The target is a transcriptional regulator HTH-type FeoC domain-containing protein from the TACK group.

Target sequence: MEVTEELKQKVYEYVQKKKKVKSKEIAEALNVQKSLVDKAVSMLVDEGKLSFYYNGASYVVTVEYAKELEKKEEEKP

Starting nanobody, numbered sequentially along the chain: QVQLQESGGGLVQPGGSLRLSCAASGRTSRNGMMGWFRQAPGKGREFVASIAWGIGRTDYTDSVKGRFTISRDNAKNTMYLQMNNLKPEDTATYYCARSLVFSGSRREEYYEHWGQGTQVTVSS

Structure prediction before any mutation:
């Protein structure tokens, strides 16, 4: 199966809503095979919309949210 | 605040090599990314190469593939750009940049911190 623009949009919006999420959760929420979700996430990462964020575990995040988190880390005493 | 300092620029003949360095004063997060951009006189600043700080994933603009190699030394908090087979078209001011997080973006707007630049001139 091929990744559609509709699927990419649904994945992006879900990640945006949930902030930090694993790809398995995305697949379950959208009722889509994990392999197809993984492809969509990879495409969105290449486009600069999503990132993989490590904080004890690996999460899918939007680039914008991840930058908010890293800014807070730099501000800590 | 992260500060970035480039070094290693100079004048070189076509076909020659240079190695640029970028030392960062603060720690770069494993979730971060560093990159090189360049700007020739009268042109906009363009992406050259990037490296994801934690995983080491690299990206290169097409015109430098096979000639330039980006690398990092986490212990020294330093990024490098090895430039081989230099051409007059590579003449530019080269800027080191850091983004707080990894992304696939080549756009300069995604990078929060910038160095002062180092001049590379390729001329006979």
């Amino acid at each position: 199966m091929e990744v559609t623009e509709e699927l990419k949009q649904k994945v992006y919006e879900y990640v945006q809503k949930k902030k930090k999420v694993k790809s398995k959760e995305i697949a379950e929420a959208l009722n889509v095979q994990k392999s197809l979700v993984d492809k969509a996430v990879s495409m969105l990462v290449d486009e600069g919309k999503l990132s993989f964020y490590y904080n004890g575990a690996s999460y899918v995040v939007t680039v914008e949210y991840a930058k908010e988190l890293e800014k807070k880390e730099e501000e800590k005493p | 605040q992260v500060q970035l300092q480039e070094s290693g620029g100079g004048l070189v003949q076509p076909g020659g090599s240079l190695r640029l360095s970028c030392a960062a004063s603060g720690r770069t997060s494993r979730n971060g990314m560093m990159g090189w951009f360049r700007q020739a006189p009268g042109k906009g600043r363009e992406f050259v190469a990037s490296i994801a700080w934690g995983i080491g994933r690299t990206d290169y603009t097409d015109s430098v593939k096979g000639r330039f190699t980006i690398s990092r030394d986490n212990a020294k908090n330093t990024m490098y750009l090895q430039m081989n087979n230099l051409k007059p078209e590579d003449t530019a001011t080269y800027y080191c940049a850091r983004s707080l997080v990894f992304s696939g973006s080549r756009r300069e707007e995604y990078y929060e911190h910038w160095g002062q630049g180092t001049q590379v001139t390729v001329s006979s």

All structures and effects on binding described here were computed, not measured.

Trial 1 made the edit E112→D in the binder's CDR3, where E112 lay against target K67 and formed a salt bridge with it. The variant was expected to bind less strongly, and the starting design remained the parent sequence. D112 had no lasting contact with the target, although binder N31 gained one with target Y54. Aspartate keeps the charge but is one carbon shorter, which likely put K67 out of reach in this pose.

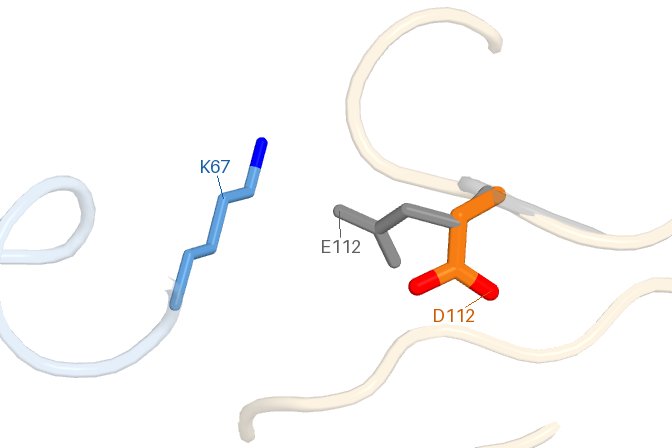
Binder E112→D beside target K67, with the old side chain in gray, the new one in orange and target residues in blue. Dashes in these pictures mark polar contacts in a single prediction; only those that persist from model to model count as bonds in the text.

Trial 2 tested Y110→S in CDR3. Y110 rested on target G48, and its backbone hydrogen-bonded to target K67. This edit was predicted to strengthen binding greatly and was carried into the parent sequence. S110 made no regular contact with the target, while binder R107 now lay against target E47. Removing the bulky ring may have let the loop settle more favorably, though the contacts alone did not explain so large a gain.

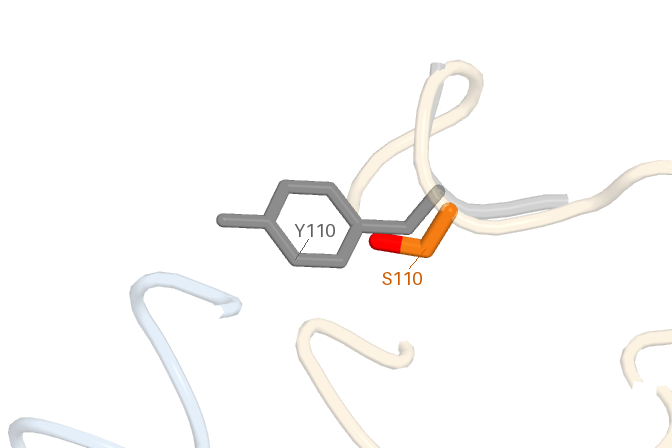
Binder Y110→S, with the old binder overlaid on the new pose and no target residue near enough to draw.

Trial 3 made R107→Q, replacing the CDR3 arginine that leaned on target E47. The edit yielded a binder predicted to be about equivalent to the parent sequence and was not kept. Q107 only grazed target D46 and E47. A positive charge beside these acidic residues looked useful but apparently contributed little.

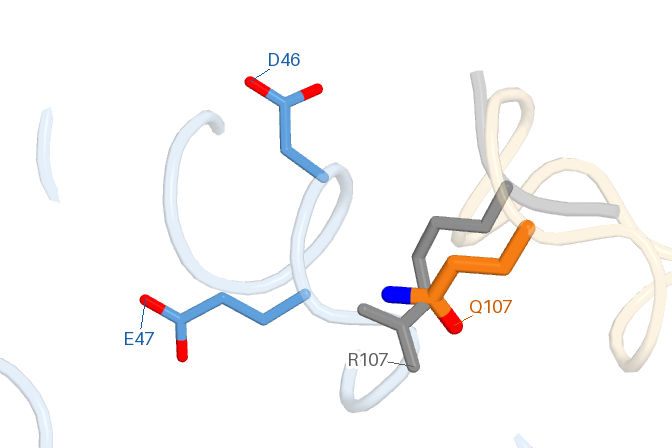
Binder R107→Q with target D46 and E47.

Trial 4 tested S29→G in CDR1, where the serine hydrogen-bonded to target E70. Modelled in complex with the target, the variant seemed no different as a binder, so S29 stayed. G29 had no persistent contact. The lost bond was probably worth little, as is common for polar contacts that water can replace.

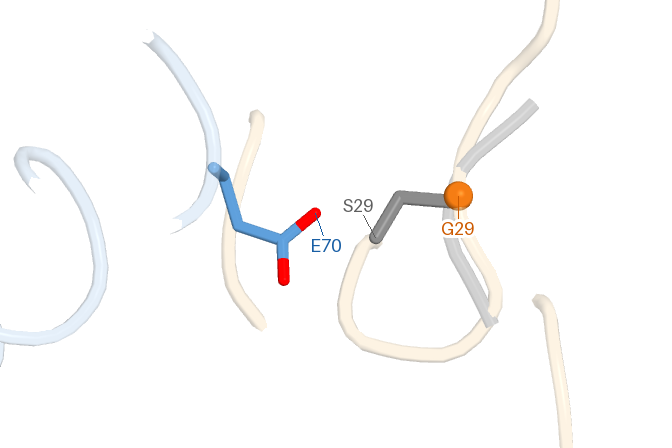
Binder S29→G with target E70.

Trial 5 combined S29→H, N31→Y and R107→N. S29 hydrogen-bonded to target E70, and R107 touched target E47. N31, in CDR1, sat against target Y53 and hydrogen-bonded to the backbone of target Y54. The variant was expected to bind far less strongly and was dropped.

H29 contacted target E70 and E74, hydrogen-bonding to the latter. Y31 kept the bond to the Y54 backbone and pressed against target Y53, Y54 and E70, while N107 just brushed target D46. Two new rings in CDR1 may have crowded the interface despite the added contacts, but the loss could not be assigned to any one edit.

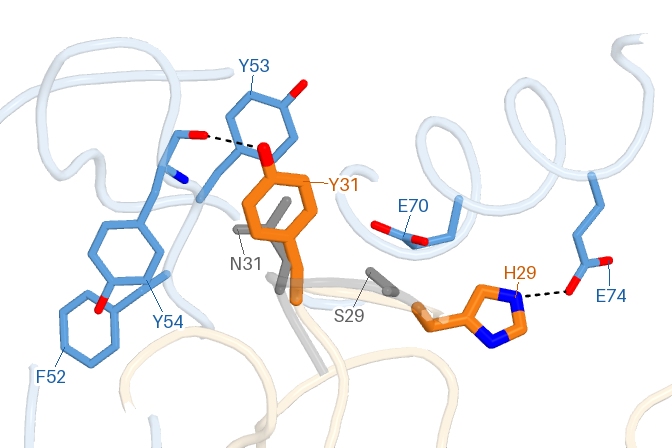
Binder N31→Y and S29→H with target F52, Y53, Y54, E70 and E74.

Trial 6 made the single edit N31→W at the asparagine that touched target Y53 and bonded to the target Y54 backbone. It was predicted to weaken binding, and the parent sequence stood. W31 lay against both tyrosines, but the hydrogen bond was gone. The site seemed to suit a compact polar side chain better than a large ring, even with aromatic neighbors.

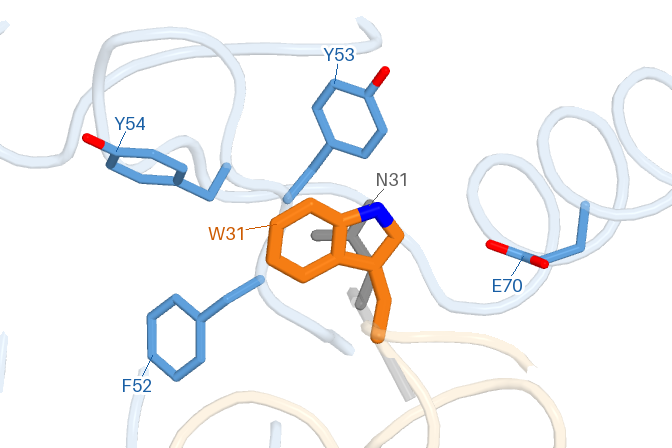
Binder N31→W with target F52, Y53, Y54 and E70.

Trial 7 returned to E112→D, now in a parent sequence carrying S110, where E112 made only glancing contact with target K67. The edit yielded a tighter predicted binder and was carried forward. D112 stayed clear of the target, and binder R27 in CDR1 gained a contact with target E74. Unlike in trial 1, there was no salt bridge to lose, which likely removed the cost of shortening the side chain. The source of the gain was less clear, though the R27 contact may have helped.

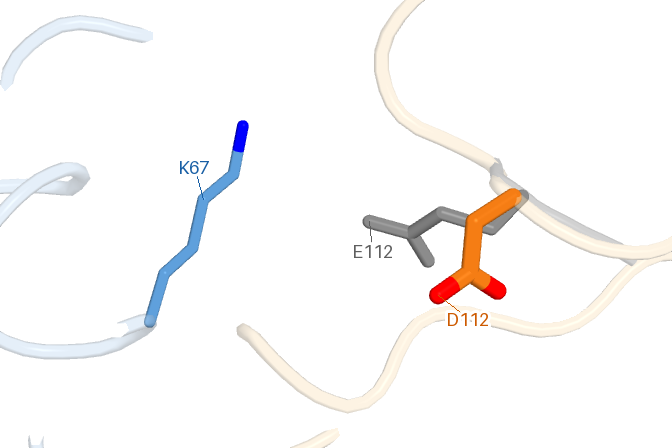
Binder E112→D, in the S110 background, with target K67.

Trial 8 repeated N31→W in the parent sequence carrying S110 and D112. N31 still touched target Y53 and hydrogen-bonded to the target Y54 backbone. In the model, this variant appeared a much weaker binder, and it was discarded. W31 spread over target Y53, Y54 and E70 but again lacked the hydrogen bond. The extra surface apparently could not make up for the lost polar fit.

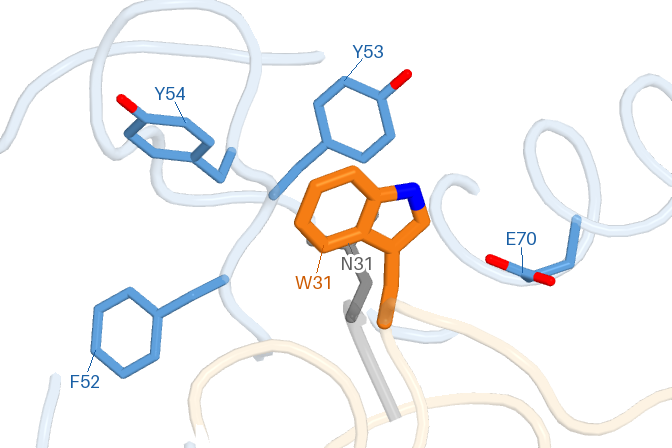
Binder N31→W, in the S110 and D112 background, with target F52, Y53, Y54 and E70.

Trial 9 combined M33→L in CDR1, G54→R in CDR2 and S99→A in CDR3. None of the three old residues was in regular contact with the target. The variant was predicted to bind more strongly, and all three edits entered the parent sequence.

Binder R54 lay against target Y54, while L33 and A99 stayed off the target. Elsewhere, binder N31 gained contact with target Y54, binder R98 formed a salt bridge with target E74, and binder L100 reached target K67. Binder R27 lost a salt bridge with target E70, and binder V101 and F102 lost contact with target V63 and V45, respectively. Arginine pairs well with aromatic rings, so R54 was a plausible contributor, but the other two edits might equally have helped by reshaping the loops.

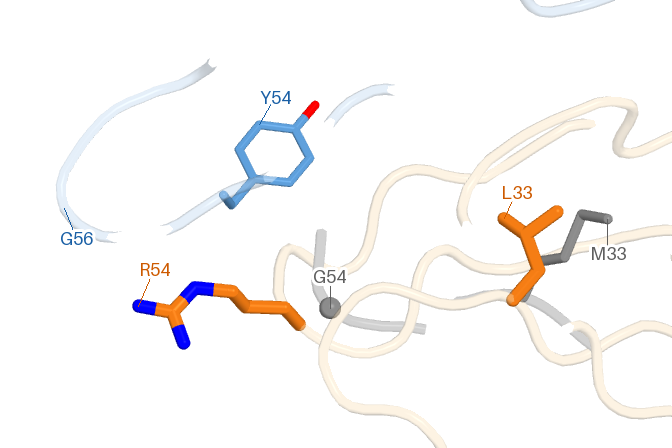
Binder G54→R and M33→L with target Y54 and G56.

Trial 10 tested N31→D. N31 now nestled against target Y53, Y54 and E70, hydrogen-bonding to both E70 and the Y54 backbone. The edit was predicted to weaken binding sharply and was not kept.

D31 held only a hydrogen bond from its backbone to E70, and its negative charge sat close to that glutamate. Binder R30 gained hydrogen bonds to the target Y54 backbone and E70, but binder S29 lost its bond to E70, and binder F102 lost its backbone pairing with target F52. Aspartate is nearly the same size as asparagine, so charge repulsion and the loss of the amide's hydrogen-bond donor were the likely causes.

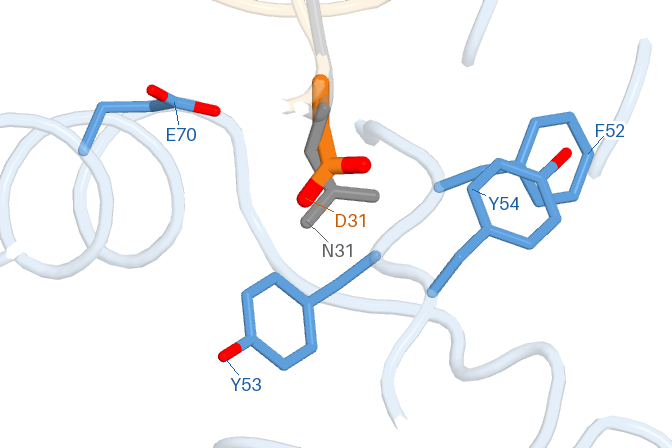
Binder N31→D with target F52, Y53, Y54 and E70.

Trial 11 made F102→Y in CDR3. The F102 backbone hydrogen-bonded to target S51 and to the backbone of target F52, both in a strand, and the residue lay against target F52 and Y54. The edit yielded a binder predicted to match the parent sequence, which stayed as it was. Y102 kept both hydrogen bonds and the F52 contact but not the one with Y54. The ring seemed sufficient, with the added hydroxyl bringing no net benefit.

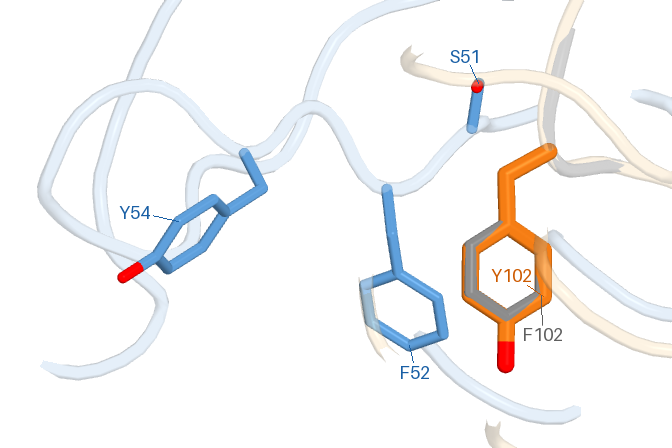
Binder F102→Y with target S51, F52 and Y54.

Trial 12 tested G104→K in CDR3, where the glycine made a backbone-to-backbone hydrogen bond with V45 in a target helix. The modelled variant seemed a far weaker binder and was set aside. It could not be placed reliably on the target, so its contacts were uncertain. Although target D46 and E47 were nearby to attract a lysine, such a close backbone approach may have left no room for one.

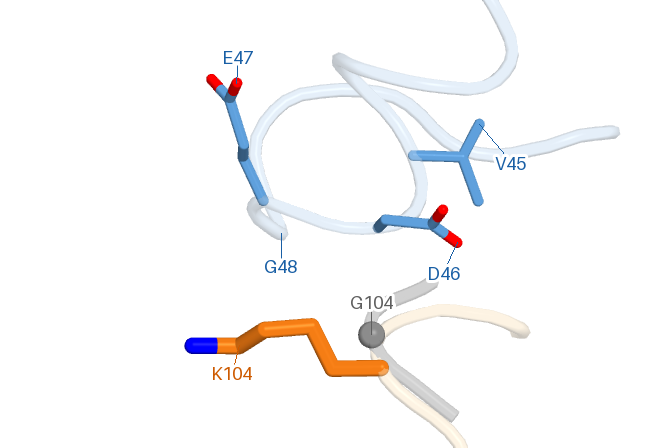
Binder G104→K with target V45, D46, E47 and G48.

Trial 13 made F102→L, replacing the residue that lay against target F52 and Y54 and bonded through its backbone to target S51 and F52. The variant was expected to bind less strongly, so F102 stayed. L102 preserved both hydrogen bonds and the F52 contact but did not reach Y54. Tyrosine had lost that same contact at no predicted cost, so the difference more likely lay in how well a flat aromatic ring fitted against F52.

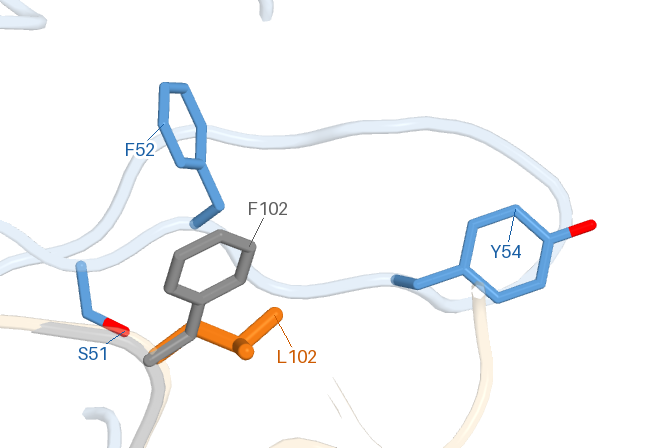
Binder F102→L with target S51, F52 and Y54.

Trial 14 tested G104→A, adding a methyl group to the residue whose backbone paired with that of target V45. The edit was predicted to weaken binding and was dropped. A104 retained the hydrogen bond, so the contacts did not account for the loss. The site may have been very tight, or the loop may have needed a backbone conformation that glycine adopts most easily.

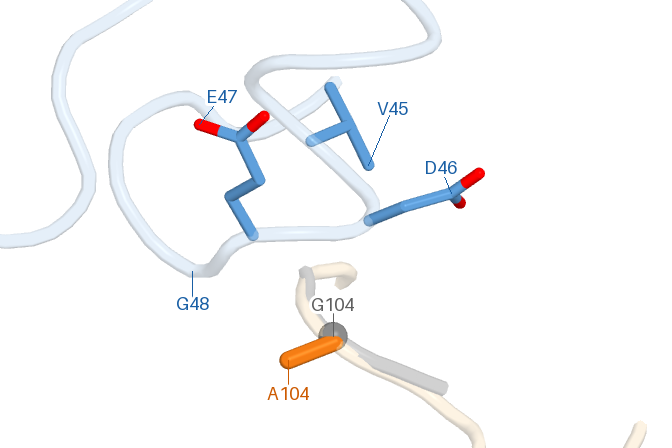
Binder G104→A with target V45, D46, E47 and G48.

Trial 15 made G104→Y at the same backbone contact with target V45. It yielded a much looser predicted binder, and the parent sequence was unchanged. As with lysine, no dependable bound arrangement emerged. A ring was presumably much harder to accommodate than a methyl group.

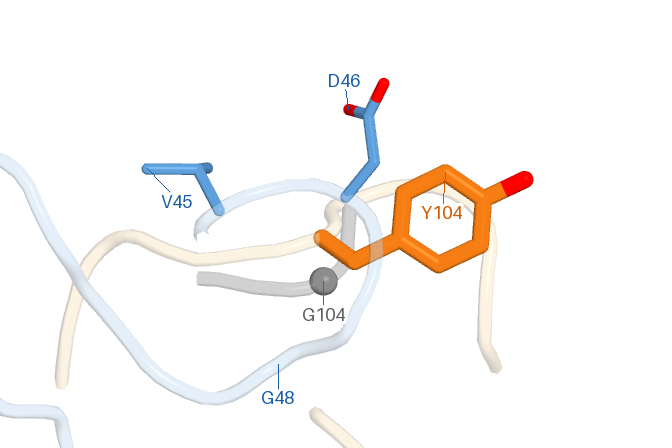
Binder G104→Y with target V45, D46 and G48.

Trial 16 tested G104→D, again replacing the glycine bonded to the target V45 backbone. In the modelled complex, the variant seemed a far weaker binder, and it was not kept. D104 held the bond and pressed against target D46 and E47. Binder F102 lost its backbone pairing with target F52 and its contact with target Y54, and binder S103 came away from target S51. The added bulk, perhaps worsened by acidic neighbors, likely pulled the loop off the target strand.

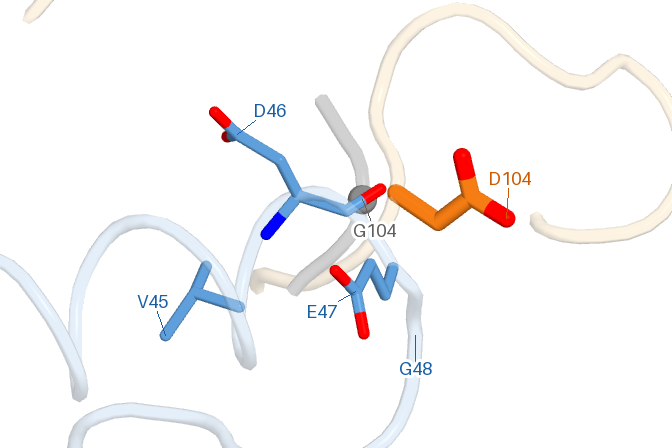
Binder G104→D with target V45, D46, E47 and G48.

Trial 17 made G104→S, placing a small polar side chain at the backbone contact with target V45. The variant was expected to bind far less strongly, so G104 remained. S104 kept the hydrogen bond, but binder R107 lost contact with target E47. That contact had seemed dispensable in trial 3, so the likelier cause was that this position tolerated side chains poorly, even small uncharged ones.

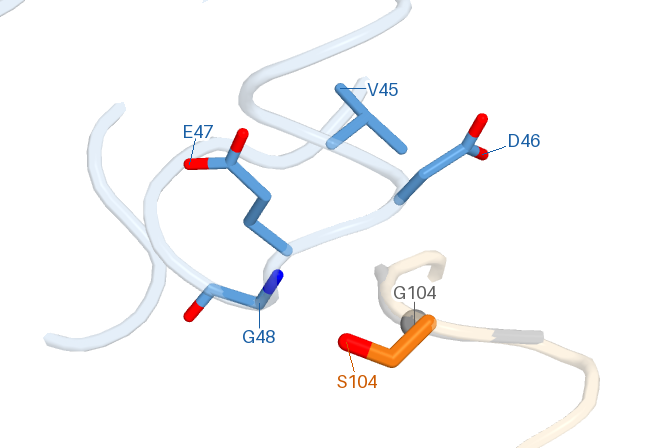
Binder G104→S with target V45, D46, E47 and G48.

The best design overall came from trial 9 and carried M33→L, G54→R, S99→A, Y110→S and E112→D. It was predicted to bind far more strongly than the starting nanobody, with a confidently modelled interface.

Final sequence: QVQLQESGGGLVQPGGSLRLSCAASGRTSRNGLMGWFRQAPGKGREFVASIAWRIGRTDYTDSVKGRFTISRDNAKNTMYLQMNNLKPEDTATYYCARALVFSGSRREESYDHWGQGTQVTVSS

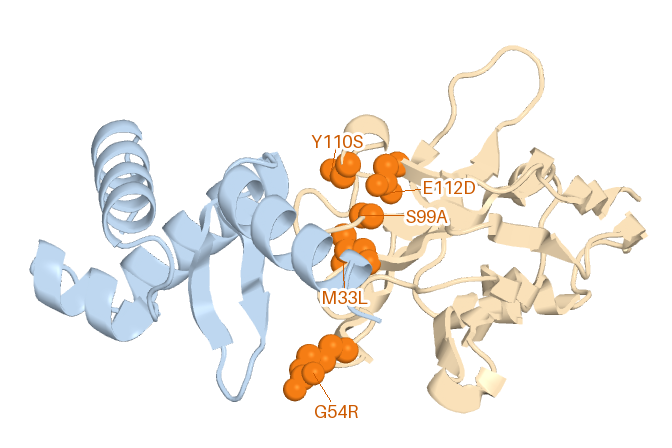
The whole final complex, with the target in pale blue, the binder in pale orange and side chains that differ from the start as orange spheres.

Taken together, the predictions favored a binder whose CDR3 residues 102 to 104 hydrogen-bonded along target V45, L50, S51 and F52, largely through backbone atoms. They favored glycine at binder position 104 and an aromatic ring, phenylalanine or tyrosine, at 102. In CDR1, they favored asparagine at 31, a compact neutral side chain able to bond to both target E70 and the target Y54 backbone.

Around this core, binder R54 and I55 covered target Y54, the hydrophobic binder L100 and V101 lay along the target helix from A66 to K71, and binder R27 and R98 met target E74. These roles were seen in the models but not tested singly. Serine was strongly preferred to tyrosine at binder position 110, and aspartate at 112 helped only once that edit was in place. Binder positions 29 and 107 each tolerated a smaller residue.

The predictions argued against any of the side chains tried at binder position 104, against leucine at 102, and against tryptophan or a negative charge at 31, even where a substitution added contacts with the target.